A binder for this site on a GrpB family protein from the Patescibacteria group faces a mixed chemical problem. Aromatic and aliphatic side chains lie among acids and bases, so covering the greasy surface risks stripping water from charges that then need partners. All structures and binding effects described here come from computation, not measurement.

Target sequence: MKKVTFITSEELRPLVTRVFGEEVLRIAKLVPTAEVSHVGATSIPGSLTSGDLDISINVSQKEFPLTVQALQKLYHQNHPEMWTDEFALFHKKDHPLIPISIIVSVKGSRFDEHVQQRDLLRNNRELLEEYNSLKRSFEGKTLEEYSAAKREMFGPNGDSAFLKKYKSLL

Starting binder sequence: PTEELKKMNTEELKEEFQKEKVIENALEEYLKEHGGHHHSHGNSEVQKELEMVKDYMDDILFVWQLDNYDL

Backbone model:
């Protein structure tokens, strides 16, 4: 059973800043029109993280198929059985410095929320601390237990206090 | 339907998505074969069903991606 552990995003700050900058340049050479953003816990000061670098790549619907094709030159497909016309995943877990996760989404689609979620948590200490408290409470627990808690906190039709605050601030 | 998603684990979410994908593909193939025929209104019910399937697949994906992505 896989266990979750957390460290502060600050512990990784110099490393993720360097690696993200390098990956941005590689992506821009292949897909110059893509909007590339550092997202996820390592992009949020004060957050707890499991230690992955998360990168969001936003493109138009027209550009999406060619973007997905081009990115295979840099990254491995991640769960291609779950992809849609608006959503794809890649990874580079074998990156020598840090595991990388890539989220490709169509601009304006339902999956185009990662930057907004990042910015909300960057600007709302109370929400960030509520999410950090969730993470601390699952330290050393199974990945499945932690995932179930995340589904309750963020999932559609959830009734959690966090989700209600999140929706009210949009 | 989305209340059931809260109760599903990662593998169950994947299985549910794959079931809907089969339905999506069948509806899309039907529309390809019949969508350019005489009556655009005659396919409106199939198109509506396709959008409902896609909406549900998006709900599944959103919950499922939380297993693979942390804010």

The binder is a 71-residue miniprotein that meets the target through three helices, a connecting loop and a short tail. Each variant is built on the best design so far, called the reference, and compared with it. Edits always refer to the binder.

What happens with p.Asn9Glu in the loop and p.Phe17Ser in helix 2?

Result: Predicted binding is weaker. Binder Phe17 rests against target Met82 and Thr84, whereas the small serine reaches only Met82. Position 9 merely grazes the target either way, so lost nonpolar coverage is the likelier cause.

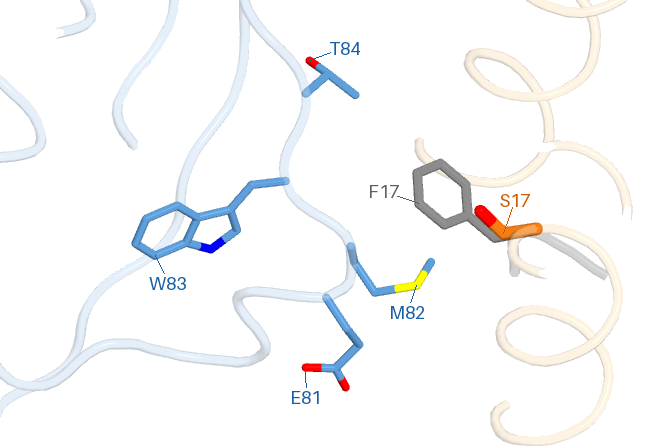
The p.Phe17Ser edit beside target Met82 and Thr84, with the old side chain gray, the new one orange and target residues blue. In every panel, a dashed line is a polar contact in that particular model; the description keeps to bonds found in a majority of the models.

How does the binder respond to p.Asn68Glu in helix 3 and p.Asp70Trp in the tail?

Result: The modelled interface deteriorates. Binder Asp70 hydrogen-bonds to target Tyr146 and forms a salt bridge with Lys150. Uncharged tryptophan trades these for packing against target Gln117 and Phe154, and binder Tyr69 loses its hold on target Gly40. Position 68 stays at the fringe.

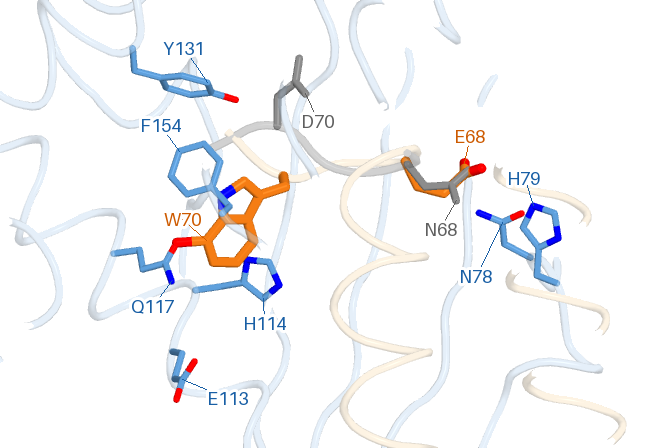
The p.Asp70Trp and p.Asn68Glu edits with target His79, Gln117 and Phe154.

What about p.Asp67Asn in helix 3 with p.Leu71Phe at the tail's tip?

Result: This variant is predicted to bind more tightly and becomes the reference. Like leucine, Phe71 touches target Tyr131 and Phe154, but it leaves Gln117 and reaches Leu121 and Phe162, suggesting that a ring fills this largely aromatic pocket better. Asn67 replaces a salt bridge to target Arg151 with a hydrogen bond, while binder Lys6 gains a salt bridge to target Glu152. Neither edit can take sole credit.

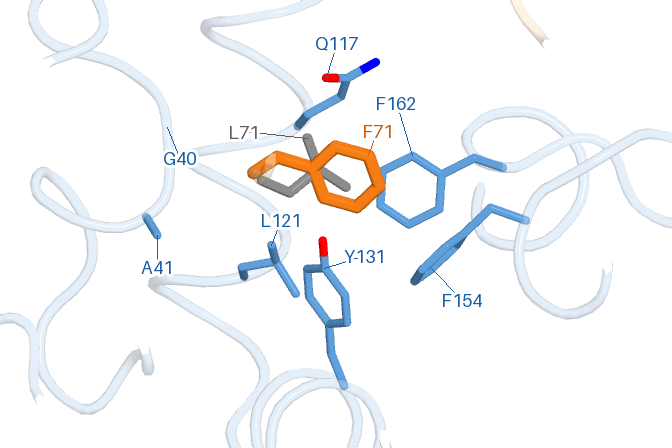
The p.Leu71Phe edit among target Leu121, Tyr131, Phe154 and Phe162.

What follows from p.Asp59Glu and p.Asn67Asp, both in helix 3?

Result: Predicted binding is about the same, and the reference stays. The longer Glu59 loses the salt bridge to target Arg110, and Asp67 hydrogen-bonds to target Ser147 without holding Arg151. Tolerance of aspartate here hints that the preceding gain owes more to binder Phe71.

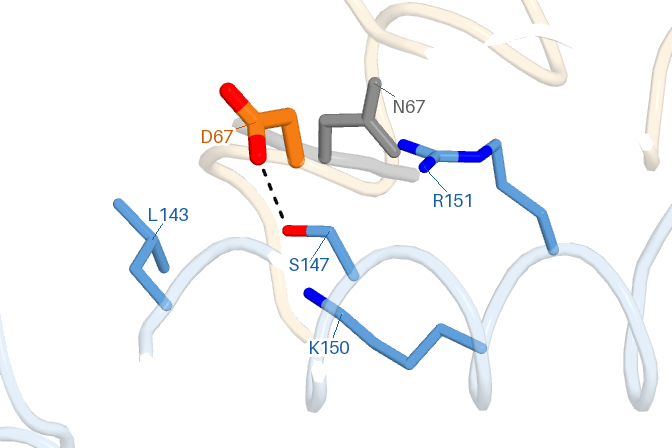
The p.Asn67Asp edit near target Ser147, Lys150 and Arg151.

How do p.Lys54Thr in helix 3 and p.Tyr69Lys in the tail fare?

Result: The pair is predicted to destabilize the complex. Binder Tyr69 nestles among target Val39, Gly40, Asp54, Ile103 and His114 and hydrogen-bonds to the Gly40 backbone. Of these partners, the slender lysine keeps only Ile103. The binder's position 54 also gives up a salt bridge to target Asp85, so either loss could matter.

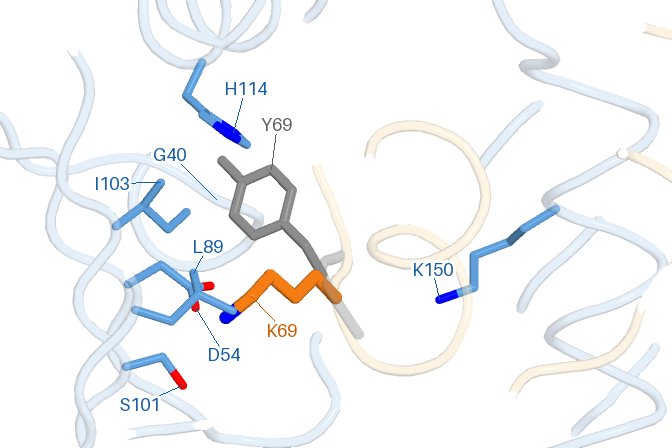
The p.Tyr69Lys edit with target Gly40, Asp54, Ile103 and His114.

What do the neighboring tail edits p.Tyr69Phe and p.Asp70Thr do?

Result: Predicted binding is far weaker. Phe69 still lies against target Ile103 and His114, but it lacks tyrosine's hydroxyl and the bond to Gly40 disappears. Thr70 loses aspartate's links to target Ala41, Tyr146 and Lys150. Together the edits appear to remove much of the polar network that positions the tail.

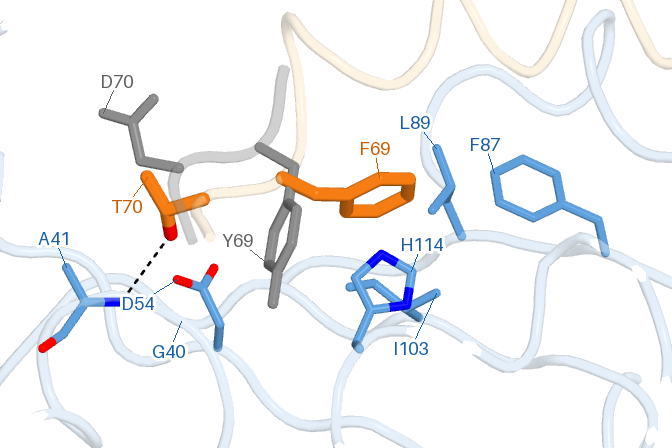
The p.Tyr69Phe and p.Asp70Thr edits near target Gly40, Ala41, Ile103 and His114.

What if p.Tyr69Lys comes with p.Phe71Trp?

Result: The variant is level with the reference by the score and is not kept. Lys69 gives up most of tyrosine's packing but touches target His114 and hydrogen-bonds to Gln117. Trp71 also bonds to target Gln117 while staying against Tyr131, Phe154 and Phe162. These new polar contacts may offset the missing tyrosine.

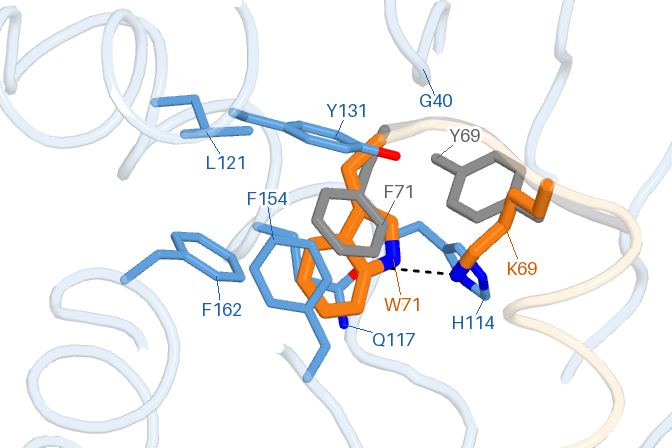
The p.Phe71Trp and p.Tyr69Lys edits with target His114, Gln117, Tyr131 and Phe154.

Where does pairing p.Asn67Asp with p.Tyr69His lead?

Result: The binder is predicted to bind more weakly. His69 hydrogen-bonds to target Asp54 and touches His114, but the smaller ring misses Val39, Gly40 and Ile103. Asp67 regains its salt bridge to target Arg151. These polar gains apparently do not repay a less completely filled pocket.

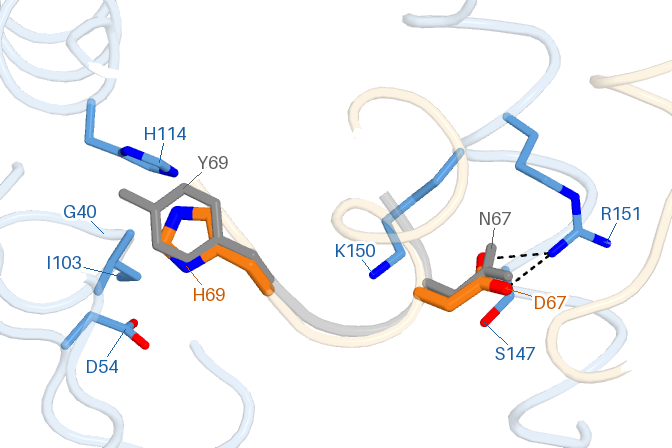
The p.Tyr69His and p.Asn67Asp edits with target Asp54, His114, Ser147 and Arg151.

What is the effect of p.Glu3Gln in helix 1 alongside p.Tyr69Ile?

Result: This variant is inferior by the score. Ile69 retains packing with target Asp54, Ile103 and His114, but loses Val39 and Gly40, and its branched side chain cannot hydrogen-bond. Binder Glu3 has only a glancing contact to lose, which points toward the tail edit.

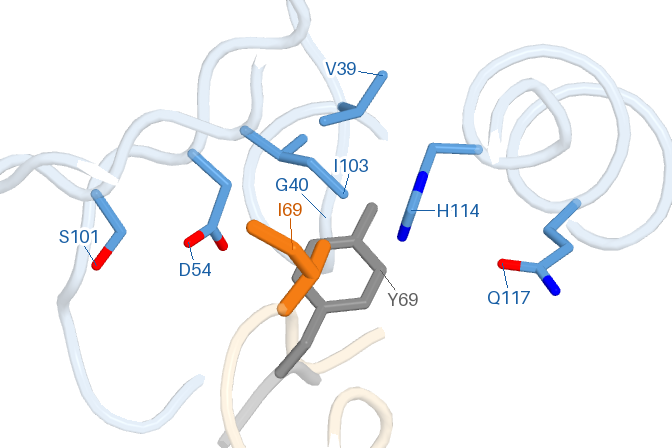
The p.Tyr69Ile edit among target Val39, Gly40, Asp54, Ile103 and His114.

How does helix 3 take p.Asp58Lys and p.Phe62Leu?

Result: Predicted binding hardly changes, so neither edit is adopted here. Lys58 turns a like-charge encounter with target Glu86 into a salt bridge. Leu62 settles against target Phe111 and Gly158, where phenylalanine only brushes Phe154. Both look helpful, so the contacts do not explain the tie.

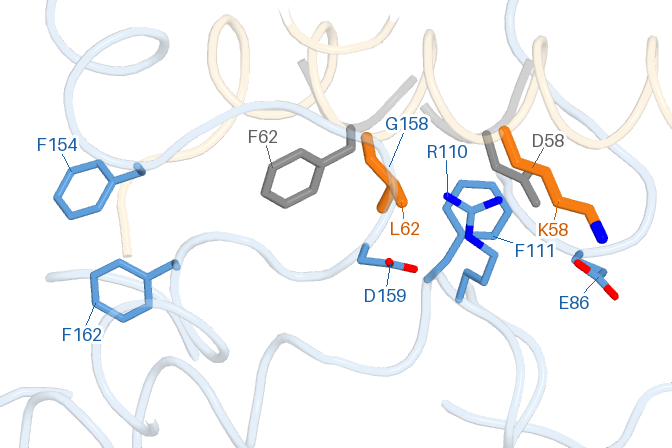
The p.Asp58Lys and p.Phe62Leu edits near target Glu86, Arg110, Phe111 and Gly158.

What comes of p.Met8Gln in the loop and p.Gln18Lys in helix 2?

Result: The modelled interface is about as good as before, and the reference stands. Position 8 bonds to target Arg151 through its backbone, which glutamine can do as well as methionine. Lys18 drops a hydrogen bond to the backbone of target Glu81, seemingly at little cost.

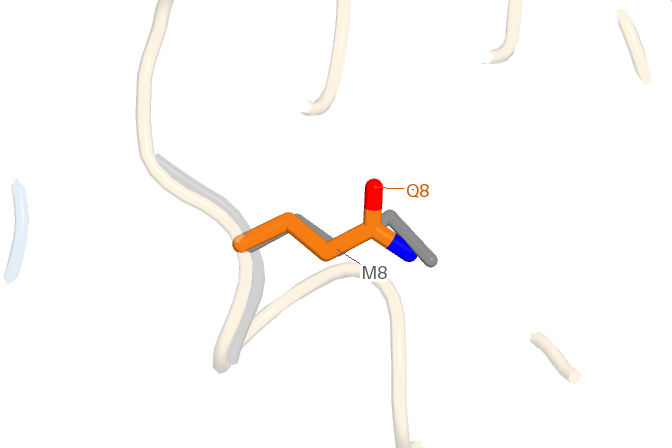
The p.Met8Gln edit, with no target residue near enough to draw.

What happens when p.Trp64Ala in helix 3 joins p.Asp70Ile?

Result: The variant is far inferior by the score. In the reference, binder Trp64 covers target His79, Met82 and Leu89, and binder Asp70 ties the tail to target Ala41, Tyr146 and Lys150. The edited binder cannot be placed reliably, so its contacts are unknown. Removing a broad ring and a paired charge together may leave too little to anchor it.

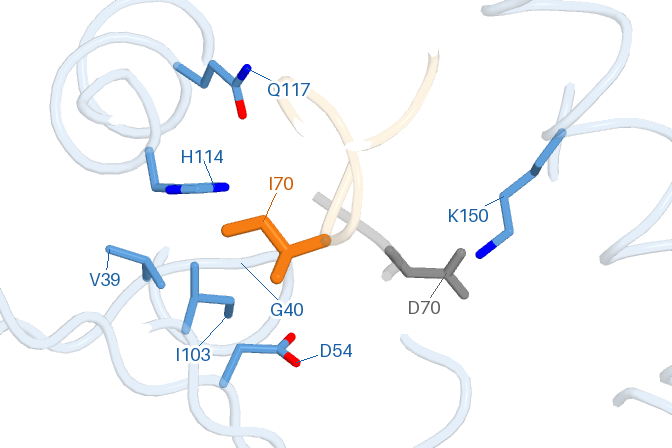
The p.Asp70Ile edit, in an uncertain placement, with target Gly40, His114 and Lys150.

How do p.Asp58Asn and p.Asp70Pro compare with the reference?

Result: Weaker binding is predicted. Pro70 keeps the backbone bond to target Ala41 but abandons Tyr146 and Lys150 for Gly40, Asp54, Ile103 and His114, the surface that binder Tyr69 uses. Asn58 largely withdraws from target Arg110 and Phe111. A rearranged tail and looser helix packing could both contribute.

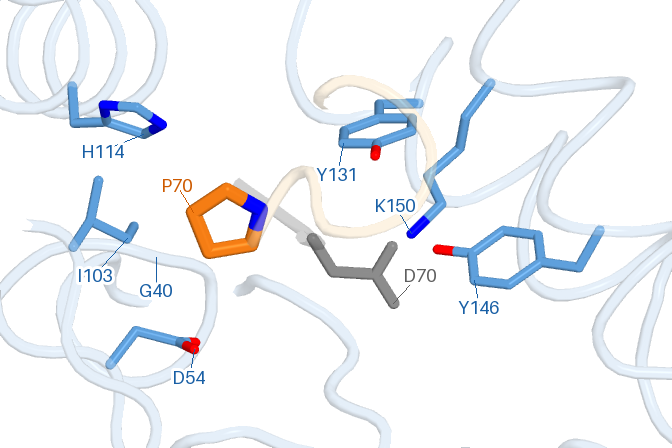
The p.Asp70Pro edit with target Gly40, His114, Tyr146 and Lys150.

What about p.Gln18Arg in helix 2 and p.Gln65Leu in helix 3?

Result: The complex is predicted to be about equally stable, and the reference is retained. Leu65 exchanges a hydrogen bond to target His114 for nonpolar contact with Phe87, Leu89 and Phe111, plausibly an even trade. Arg18, like lysine before it, lets go of target Glu81.

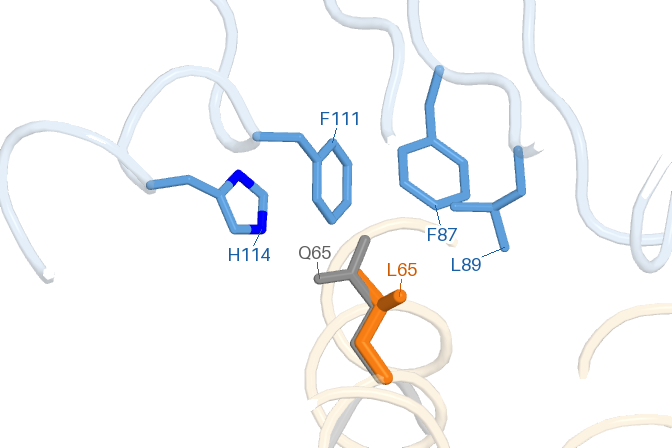
The p.Gln65Leu edit among target Phe87, Leu89, Phe111 and His114.

How does the tail do with p.Tyr69Leu and p.Phe71Met?

Result: These edits are predicted to destabilize the complex. Leu69 holds only target Ile103 and His114. Met71 touches target Gln117 and Tyr131 but loses Leu121, Phe154 and Phe162. Both replacements are hydrophobic, which suggests that the tail's fit depends on shape and polar bonding as well as greasiness.

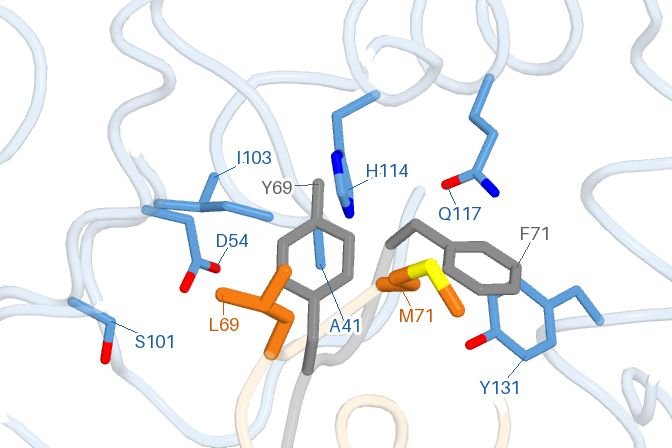
The p.Phe71Met and p.Tyr69Leu edits with target Ile103, His114, Gln117 and Tyr131.

What if p.Lys14Glu in helix 2 accompanies p.Phe62Leu?

Result: The modelled interface improves, and this variant becomes the reference. Leu62 lies against target Arg110, Phe111 and Ser160, where phenylalanine has little contact, and binder Asp55 gains a salt bridge and a backbone hydrogen bond to that arginine. Glu14 keeps lysine's contact with target Met82 but puts a like charge near Glu81, which offers no obvious benefit. Leucine's fit may help, yet it gives no net gain alongside p.Asp58Lys, so the credit belongs to the pair.

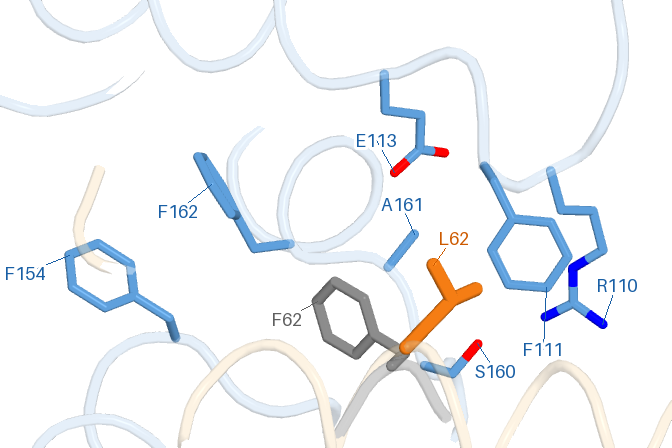
The p.Phe62Leu edit beside target Arg110, Phe111 and Ser160.

What do p.Asn9Ser in the loop and p.Asn25Asp in helix 2 change?

Result: Predicted binding is essentially unchanged, and the edits are not kept. Ser9 skims target Glu144 and Arg151 just as asparagine does, and position 25 has no lasting partner in either form. Nearby, binder Thr10 gains a backbone bond to target Glu144, while binder Lys6 and Asp55 shed some contacts.

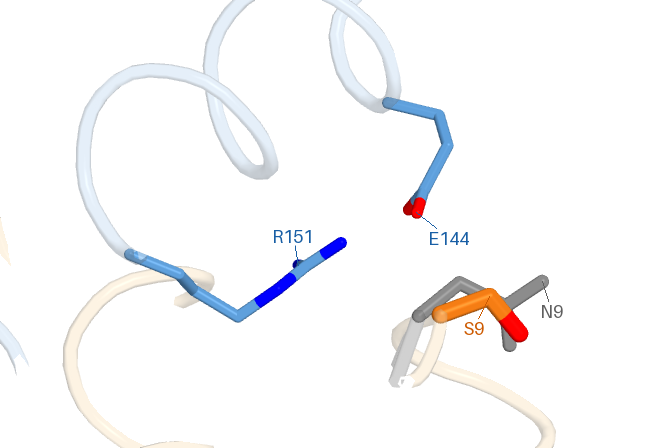
The p.Asn9Ser edit near target Glu144 and Arg151.

The best design overall carries p.Lys14Glu, p.Phe62Leu, p.Asp67Asn and p.Leu71Phe, and it is predicted to bind far more tightly than the starting binder, with a confidently modelled interface.

Final binder sequence: PTEELKKMNTEELEEEFQKEKVIENALEEYLKEHGGHHHSHGNSEVQKELEMVKDYMDDILLVWQLNNYDF

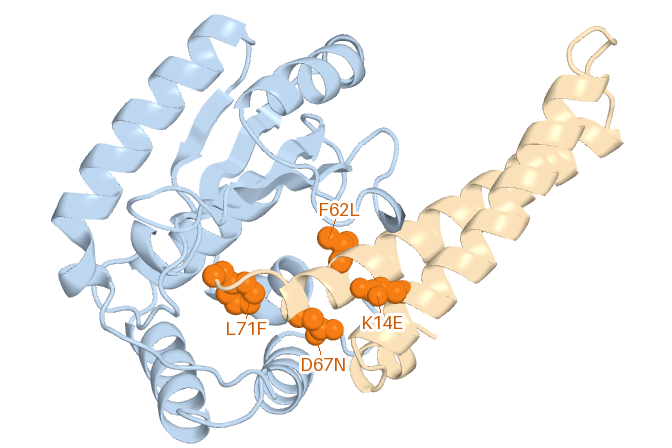
The whole final complex, with the target pale blue, the binder pale orange and side chains that differ from the start as orange spheres.

For this target, the predictions favor an interface carried by helix 3 and a closely fitted tail. At binder position 69 they favor tyrosine, which combines a ring against target Ile103 and His114 with a hydrogen bond to Gly40. At 70 they favor aspartate, facing target Tyr146 and Lys150: every variant replacing it fares worse, though each carries another edit too. At 71 they favor an aromatic ring among target Tyr131, Phe154 and Phe162. Binder Lys69 with Trp71 is a comparable alternative, and the only variant to lose the tyrosine without a predicted penalty.

Along the helices, the favored design lays hydrophobic Phe17, Leu61 and Trp64 over the patch around target Met82, sets Leu62 against target Phe111, and offers Asp55 and Asp59 to target Arg110. Binder position 67 appears to accept asparagine or aspartate, and positions 8, 18, 25 and 65 tolerate the substitutions tried. The predictions argue against shrinking the binder's aromatic side chains at 17 and 64, swapping the tail's rings for aliphatic chains, removing its aspartate, or assuming that an added salt bridge will improve the design.